# Fitting a minibinder to a polymer-forming cytoskeletal protein

A lone phenylalanine is the only aromatic residue at this site on a polymer-forming cytoskeletal protein from Paenibacillaceae. Around it, strands and loops offer a mix of backbone hydrogen-bonding groups, greasy side chains and charges.

The target: MMGKKSKPDPSKTDTLIGEGSVFEGKITSHASIRLEGEIIGDIECEGDVTIGEKGSAHSNITARNVFLAGTITGNVTAKGKLLIKESGVLHGDLQAQELAVEPGGVFRGTSRMEVKESAAPAPLSAISV

The starting minibinder, 63 residues long: GKRPVIIQNFNLPGPVELRALRADEDGNYYIAKLRLFDPETDELLETVYVRYYEDGSAELVEQ

Co-folded model of the target and the binder:
Amino acid sequence: MMGKKSKPDPSKTDTLIGEGSVFEGKITSHASIRLEGEIIGDIECEGDVTIGEKGSAHSNITARNVFLAGTITGNVTAKGKLLIKESGVLHGDLQAQELAVEPGGVFRGTSRMEVKESAAPAPLSAISV
Amino acid sequence: GKRPVIIQNFNLPGPVELRALRADEDGNYYIAKLRLFDPETDELLETVYVRYYEDGSAELVEQ
Repeated sequence: MMGKKSKPDPSKTDTLIGEGSVFEGKITSHASIRLEGEIIGDIECEGDVTIGEKGSAHSNITARNVFLAGTITGNVTAKGKLLIKESGVLHGDLQAQELAVEPGGVFRGTSRMEVKESAAPAPLSAISV
Repeated sequence: GKRPVIIQNFNLPGPVELRALRADEDGNYYIAKLRLFDPETDELLETVYVRYYEDGSAELVEQ
């Protein structure tokens, strides 16, 4: 009578690395990931990656969106956006459609975004020497 | 929380440090501090303050 559960929702979190844990290795997920501990190694995620305030990733990350309250050292490729929250720090290169930074957040590195024809002119590129 | 600075078409020739500082009280623009670095030496070349508007346009501002 009762059917099987449907396929996993990519927006649902199916992986948690808790505070105090250290993981070294590659993570691949069809859903979303939350990191509150330390990870060393690449992350390939179909859903979103959330790095909590205590989270630290020494990682190249590929995801849909990335929500960053802790620290990432490495390159981030987001299909959508990177949101750096008040305590968040990204040190590395970014490829995304959009960068959103809350007051207090920090990005340090190189950014590459696709230039959208209808978007405002490329900001600040003309003032760099 | 707080409204984030939305940045599109963020393409600069070298490394930067972007630090989001504050938002306008009415939400019309945001202020960020950018430090521009030499890609070869990683030395600080210039510090600028930028006003970002909701449409993604930006202008240099005084501190």

Every structure and binding effect described here is a computational prediction, not a measurement.

At the outset, binder strand 1 pairs with target Leu99 and Val101, while strand 2 runs along the segment carrying that phenylalanine, Phe107. The binder loop between them meets target Ser111 and Met113. Each design makes substitutions in the current lead, the best binder so far.

## 1. I6M, V50I and D55Q

Problem: What happens when I6M in strand 1 joins V50I in strand 4 and D55Q in a loop?

Solution: Predicted binding is weaker, and the binder cannot be placed with confidence. Ile6 had rested against target Glu98 and Ala100, and Val50 against target Leu124, while Asp55 had no steady partner. Reshaping either hydrophobic contact could be responsible.

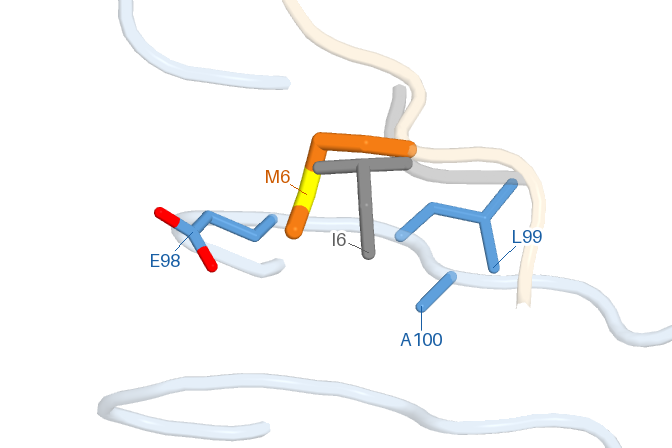
I6M beside target Glu98, Leu99 and Ala100, with the old side chain gray, the new one orange and target residues blue. These views use one predicted model apiece and draw its polar contacts as dashes; some don't hold up in repeat predictions, and the text doesn't count them.

## 2. Q8H, N11S and F37M

Problem: How do the loop substitutions Q8H and N11S fare with F37M in strand 3?

Solution: They are predicted to be damaging, and no reliable structure emerges. Gln8 only grazed the target, but Asn11 hydrogen-bonded to the backbone of target Met113, and Phe37 lay against target Arg108. Shortening the first partner or removing the second's ring may matter.

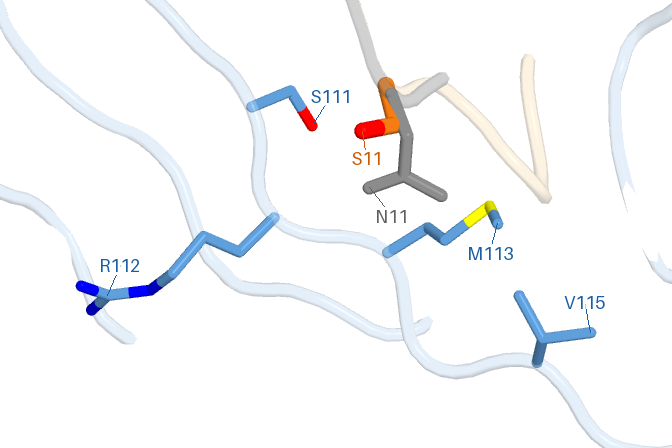
N11S with target Ser111, Arg112, Met113 and Val115.

## 3. E46Q

Problem: Does removing a negative charge from strand 4 with E46Q matter?

Solution: It is predicted to be tolerated, without displacing the current lead. Glu46 brushes target Ile127, and glutamine brushes both Ile127 and Ser128. The charge apparently contributes little at this fringe.

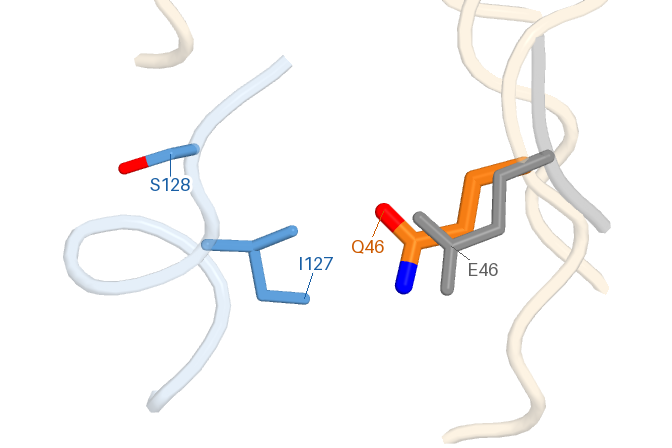
E46Q near target Ile127 and Ser128.

## 4. I7V, F10M and P15K

Problem: What follows from I7V in strand 1, plus F10M and P15K in the next loop?

Solution: Predicted binding is about the same, so the current lead stays. The binder shifts: Val7 loses isoleucine's backbone bond to target Leu99, and Met10 only skims the target where Phe10 nestled among its Leu99, Phe107, Ser111 and Met113. Lys15 gains contact with target Gly109, though the contacts do not readily explain the even result.

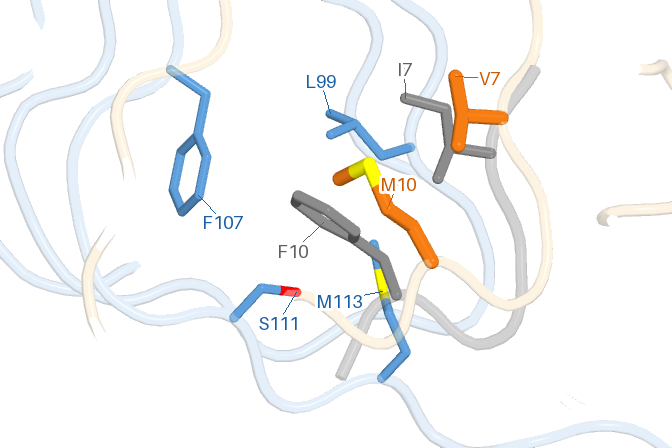
F10M and I7V with target Leu99, Phe107, Ser111 and Met113.

## 5. V5L

Problem: What does one extra carbon in strand 1, V5L, do?

Solution: It brings a large predicted gain and becomes the current lead. Leucine keeps valine's backbone hydrogen bond to target Val101. Elsewhere, binder Gln8 settles against target Glu98, while binder Pro4, Ile7 and Asn9 each give up a contact. Leucine may change how the strand sits, but these contacts do not account for so large an effect.

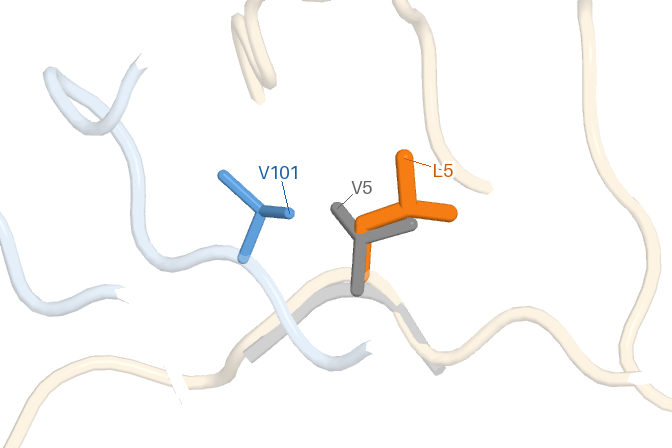
V5L beside target Val101.

## 6. I7K, E17F and A20L

Problem: How do strands 1 and 2 respond to I7K, E17F and A20L?

Solution: The design is far less likely to bind, by the model, and its placement is uncertain. Ile7 had paired with target Leu99, Glu17 had lain across target Val106 and Arg108, and Ala20 had touched target Val101. Added charge or bulk could disturb strand pairing, but no single cause is isolated.

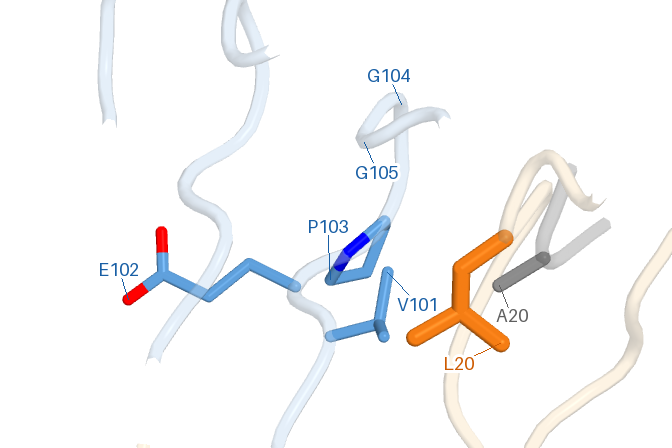
A20L with target Val101 through Gly105.

## 7. L18I

Problem: Does moving a side-chain branch in strand 2, with L18I, make a difference?

Solution: Yes, it is predicted to destabilize the complex. Leu18 reaches both Val101 and Phe107 on the target. Isoleucine keeps the packing and backbone bond with Phe107 but misses Val101, and binder Asn11 loses its bond to target Met113. Branching nearer the backbone seems to suit this hydrophobic patch less well.

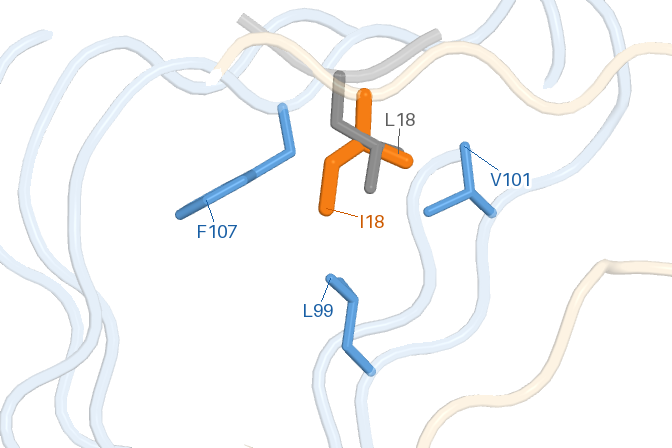
L18I among target Leu99, Val101 and Phe107.

## 8. L36V

Problem: What comes of shortening a strand 3 side chain with L36V?

Solution: The result is a predicted loss. Leu36 only grazed target Ile127, and valine has no steady partner. Farther away, binder Val16 and Leu18 lose their packing against target Phe107 and Val101, respectively. Leu36 may therefore help position strand 2 from within the binder.

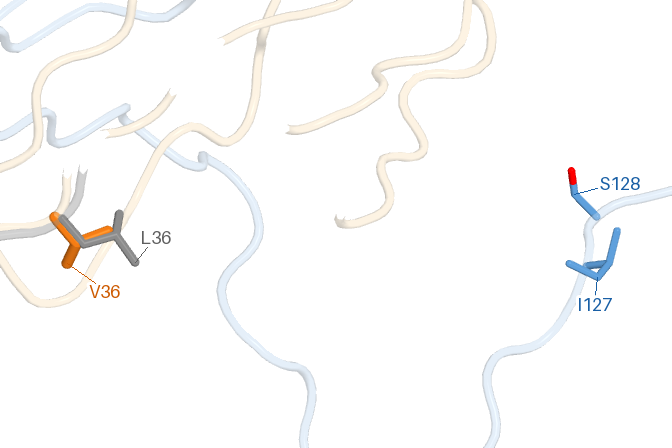
L36V near target Ile127 and Ser128.

## 9. L5V, L12P and S57T

Problem: What if L5V restores the original valine, alongside L12P in the loop and S57T in strand 5?

Solution: Predicted binding weakens, despite several new contacts. Val5 adds packing against target Val101, Pro12 trades target Leu124 for a backbone bond to Arg112, and Thr57 meets target Ala120. Undoing the helpful V5L is a plausible cause, although it is not tested alone here.

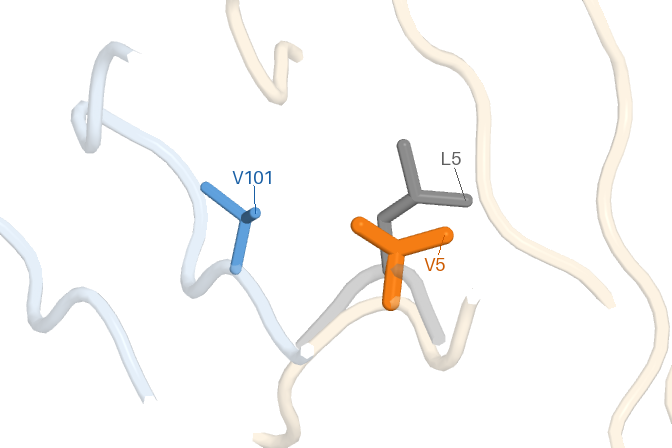
L5V beside target Val101.

## 10. K2H, L5F and Q8H

Problem: How do rings fare in and around strand 1, with K2H, L5F and Q8H?

Solution: Together they are predicted to be very damaging. His2 loses lysine's salt bridge to target Glu86, and His8 touches target Glu98 without glutamine's hydrogen bond. Phe5 retains the backbone bond to target Val101. Either the lost polar interactions or the added bulk could contribute.

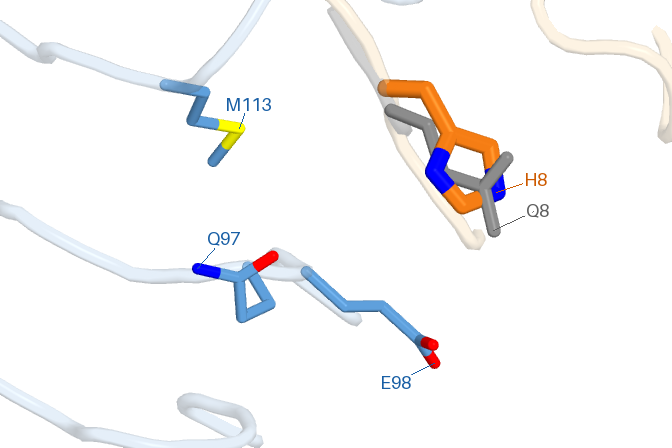
Q8H with target Gln97, Glu98 and Met113.

## 11. L5E, Q8K and N11Q

Problem: What is the effect of adding charges with L5E and Q8K while N11Q lengthens a loop amide?

Solution: Predicted binding is much weaker, with no dependable arrangement of the chains. The replaced residues had hydrogen-bonded to target Val101, Glu98 and Met113, respectively. Glutamate may be a poor stand-in for Leu5, and glutamine may overshoot Asn11's backbone partner.

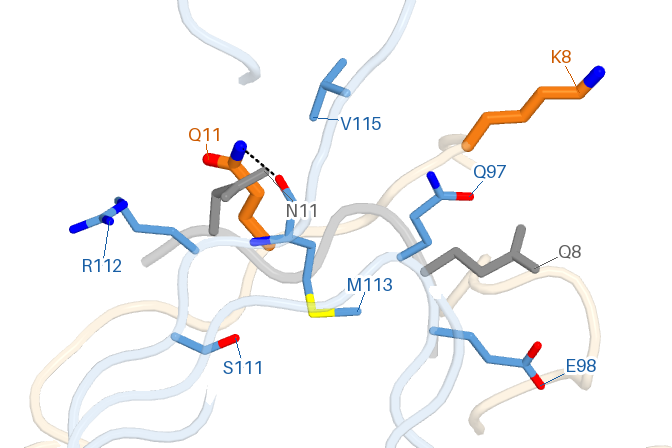
N11Q and Q8K with target Gln97, Glu98, Ser111, Arg112, Met113 and Val115.

## 12. N11Y

Problem: How does the loop respond when N11Y alone swaps the amide for an aromatic ring?

Solution: The design is less likely to bind, by the model. Tyrosine lies against target Met113 and Val115 but lacks asparagine's hydrogen bond to the Met113 backbone. Extra packing apparently cannot replace a well-placed polar bond.

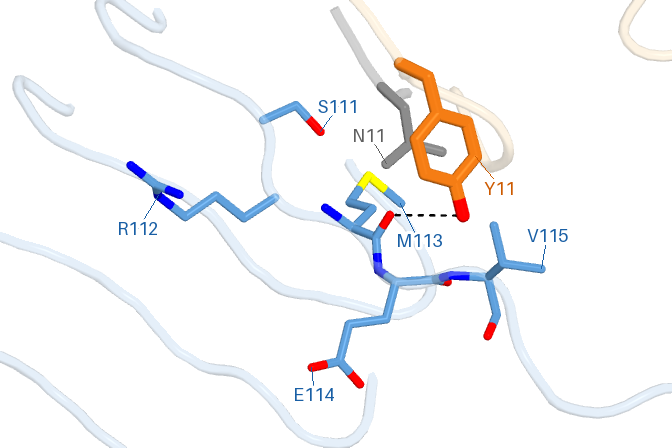
N11Y along target Ser111 through Val115.

## 13. P13K

Problem: What happens when P13K replaces a rigid loop proline with flexible lysine?

Solution: Predicted binding is essentially unchanged, and the current lead stays. Pro13 skims target Ser128, and lysine skims Ser125 instead. Binder Asn9 and Leu12 gain hydrogen bonds to target Lys116 and Ser111, without a clear net benefit.

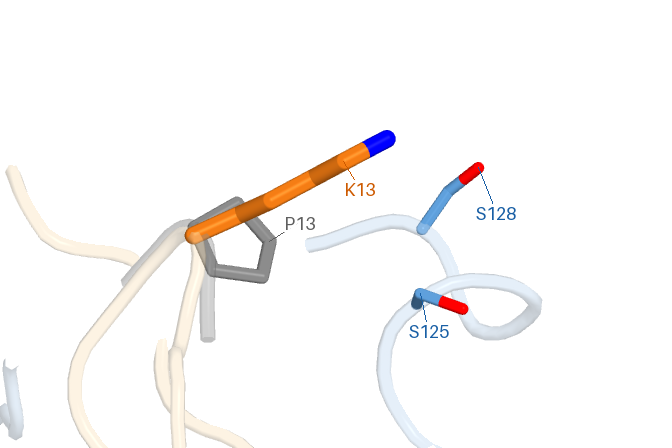
P13K near target Ser125 and Ser128.

## 14. A20E

Problem: What does A20E do by putting a longer, charged side chain on strand 2?

Solution: It is predicted to destabilize the complex severely. Alanine's methyl group sits against target Val101, whereas glutamate contacts target Pro103 instead. A small hydrophobic contact seems to suit this spot, where a carboxylate would be costly to shield from water.

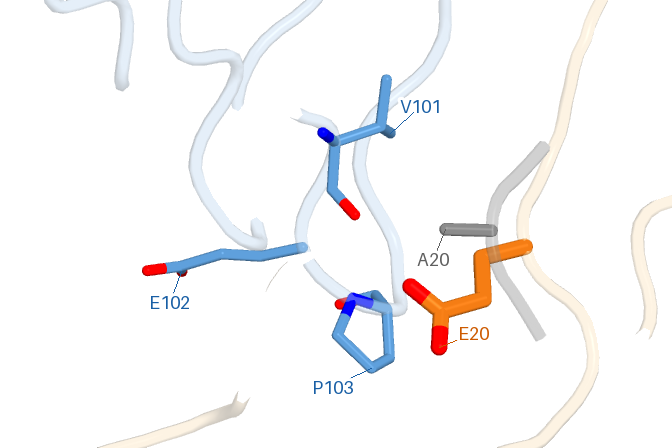
A20E with target Val101, Glu102 and Pro103.

## 15. N11W

Problem: How does the largest aromatic side chain fare in the loop, with N11W?

Solution: The predicted loss is large. Tryptophan gives up both the hydrogen bond and the packing that asparagine had with target Met113, making only glancing contact there and at Ser111. Unlike tyrosine, it offers no packing in return, which may explain the steeper drop.

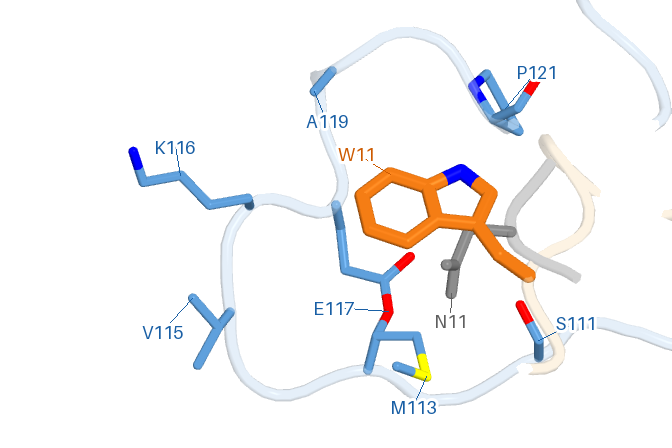
N11W amid target residues including Ser111, Met113, Val115 and Lys116.

## 16. Q8K, F10M and P15I

Problem: What results from reworking the same loop with Q8K, F10M and P15I?

Solution: Binding is predicted to be far weaker. Lys8 loses the hydrogen bond to target Glu98, Met10 keeps most of phenylalanine's partners but misses target Leu99, and Ile15 meets target Gly109 instead of Thr110. F10M also appeared in the tolerated design 4, so blaming it alone would be premature.

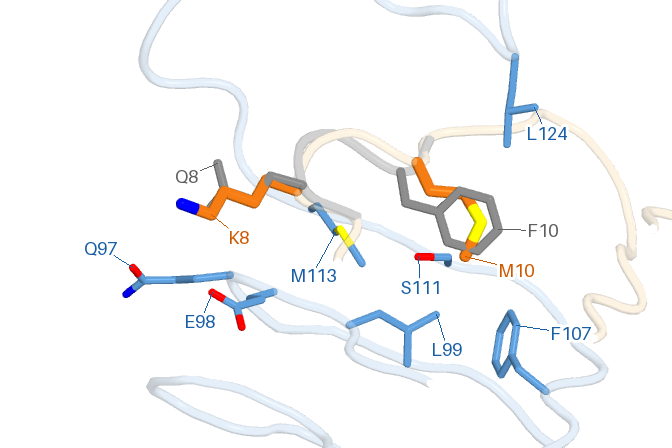
F10M and Q8K with target residues including Glu98, Leu99, Phe107 and Met113.

## 17. P13L

Problem: What if the loop proline becomes hydrophobic leucine, with P13L?

Solution: This is predicted to be highly damaging, leaving no trustworthy bound structure. Proline's faint contact with target Ser128 does not explain it. Since lysine was tolerated, lost rigidity alone is an unlikely cause; perhaps leucine favors a different loop shape.

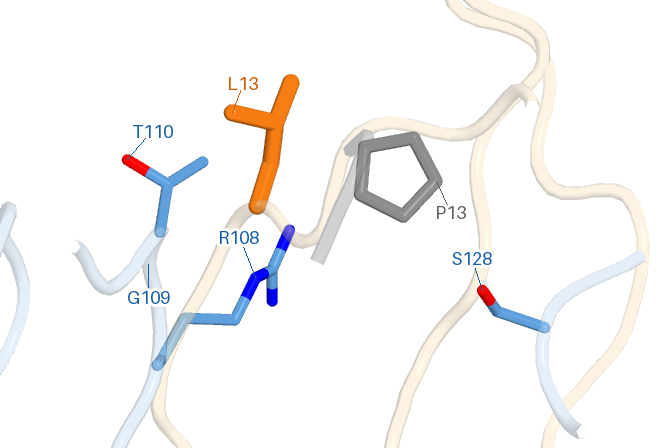
P13L laid onto the earlier design's pose, with target Arg108, Gly109, Thr110 and Ser128.

## 18. Q8K, L12P and L60E

Problem: How do the loop substitutions Q8K and L12P combine with L60E in strand 5?

Solution: They are predicted to be advantageous, and all three join V5L in the current lead. Lys8 stays against target Glu98 without the hydrogen bond. Positions 12 and 60 release target Leu124 and Ile127, and binder Leu18 loses target Val101.

These losses do not explain a gain. Lysine's attraction to glutamate or a stiffer loop might help, but Q8K and L12P each appeared in designs with predicted losses, and none of the three is tested alone.

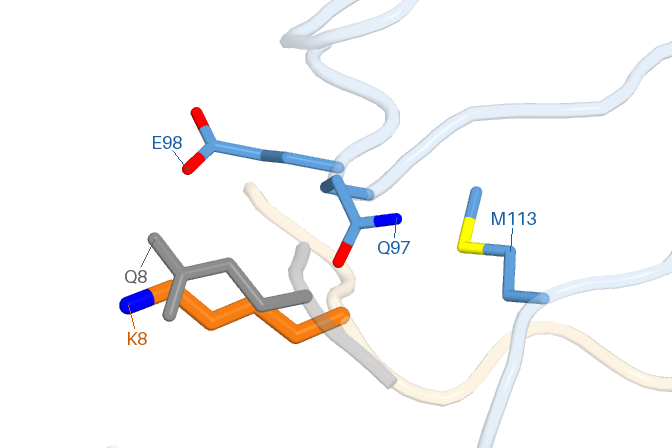
Q8K with target Gln97, Glu98 and Met113.

## 19. I31D, A32F and V48L

Problem: What do I31D and A32F in strand 3 do together with V48L in strand 4?

Solution: They are predicted to be tolerated, but are not carried forward. None of the original residues had a steady target contact. Asp31 still has none, while Phe32 meets target Pro123 and Leu48 brushes target Ile127. Extra contact with this end of the target seems to add little.

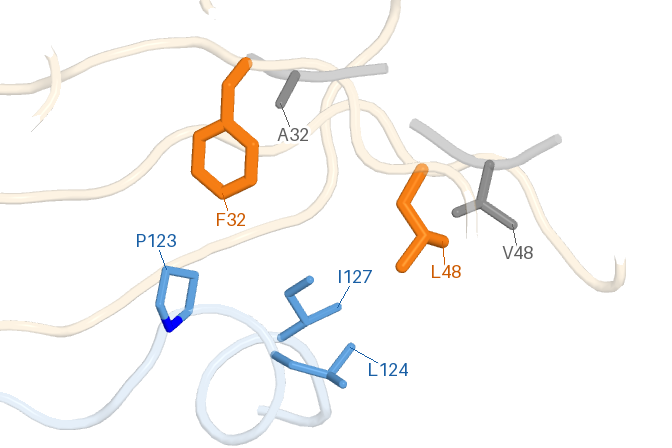
A32F and V48L near target Pro123, Leu124 and Ile127.

## What this target wants from a binder

The best design overall is design 18: GKRPLIIKNFNPPGPVELRALRADEDGNYYIAKLRLFDPETDELLETVYVRYYEDGSAEEVEQ

It carries V5L, Q8K, L12P and L60E. Its predicted binding is much stronger than the starting design's, and its interface is modelled with confidence.

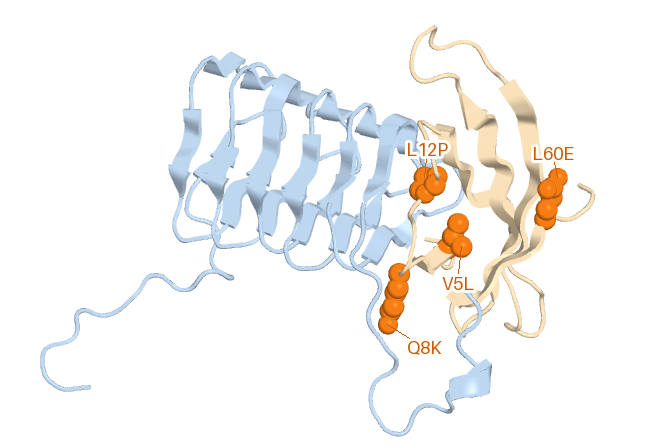
The whole final complex, with the target pale blue, the binder pale orange and side chains that differ from the start as orange spheres.

The predictions favor a binder that pairs two strands with the target's backbone. Binder Leu5 and Ile7 bond to target Val101 and Leu99, while binder Val16 and Leu18 bond to target Gly109 and Phe107. Single substitutions favor leucine over valine at position 5, leucine over isoleucine at 18, and small, nonpolar alanine over glutamate at 20.

In the binder's connecting loop, the predictions favor Asn11, whose short amide reaches the backbone of target Met113. Phe10 covers the hydrophobic patch around target Phe107, although the need for its ring is unproven. Binder Phe37 and Asp42 give target Arg108 an aromatic neighbor and a salt bridge, while Leu36 may provide indirect support. Lys8, Pro12 and Glu60 are favored only as a set.

By the model, the things to avoid are aromatic bulk at binder position 11, leucine at 13, glutamate at 20, and branching close to the backbone at 18 or 36. New contacts alone are a poor guide, since several designs add them with no predicted gain.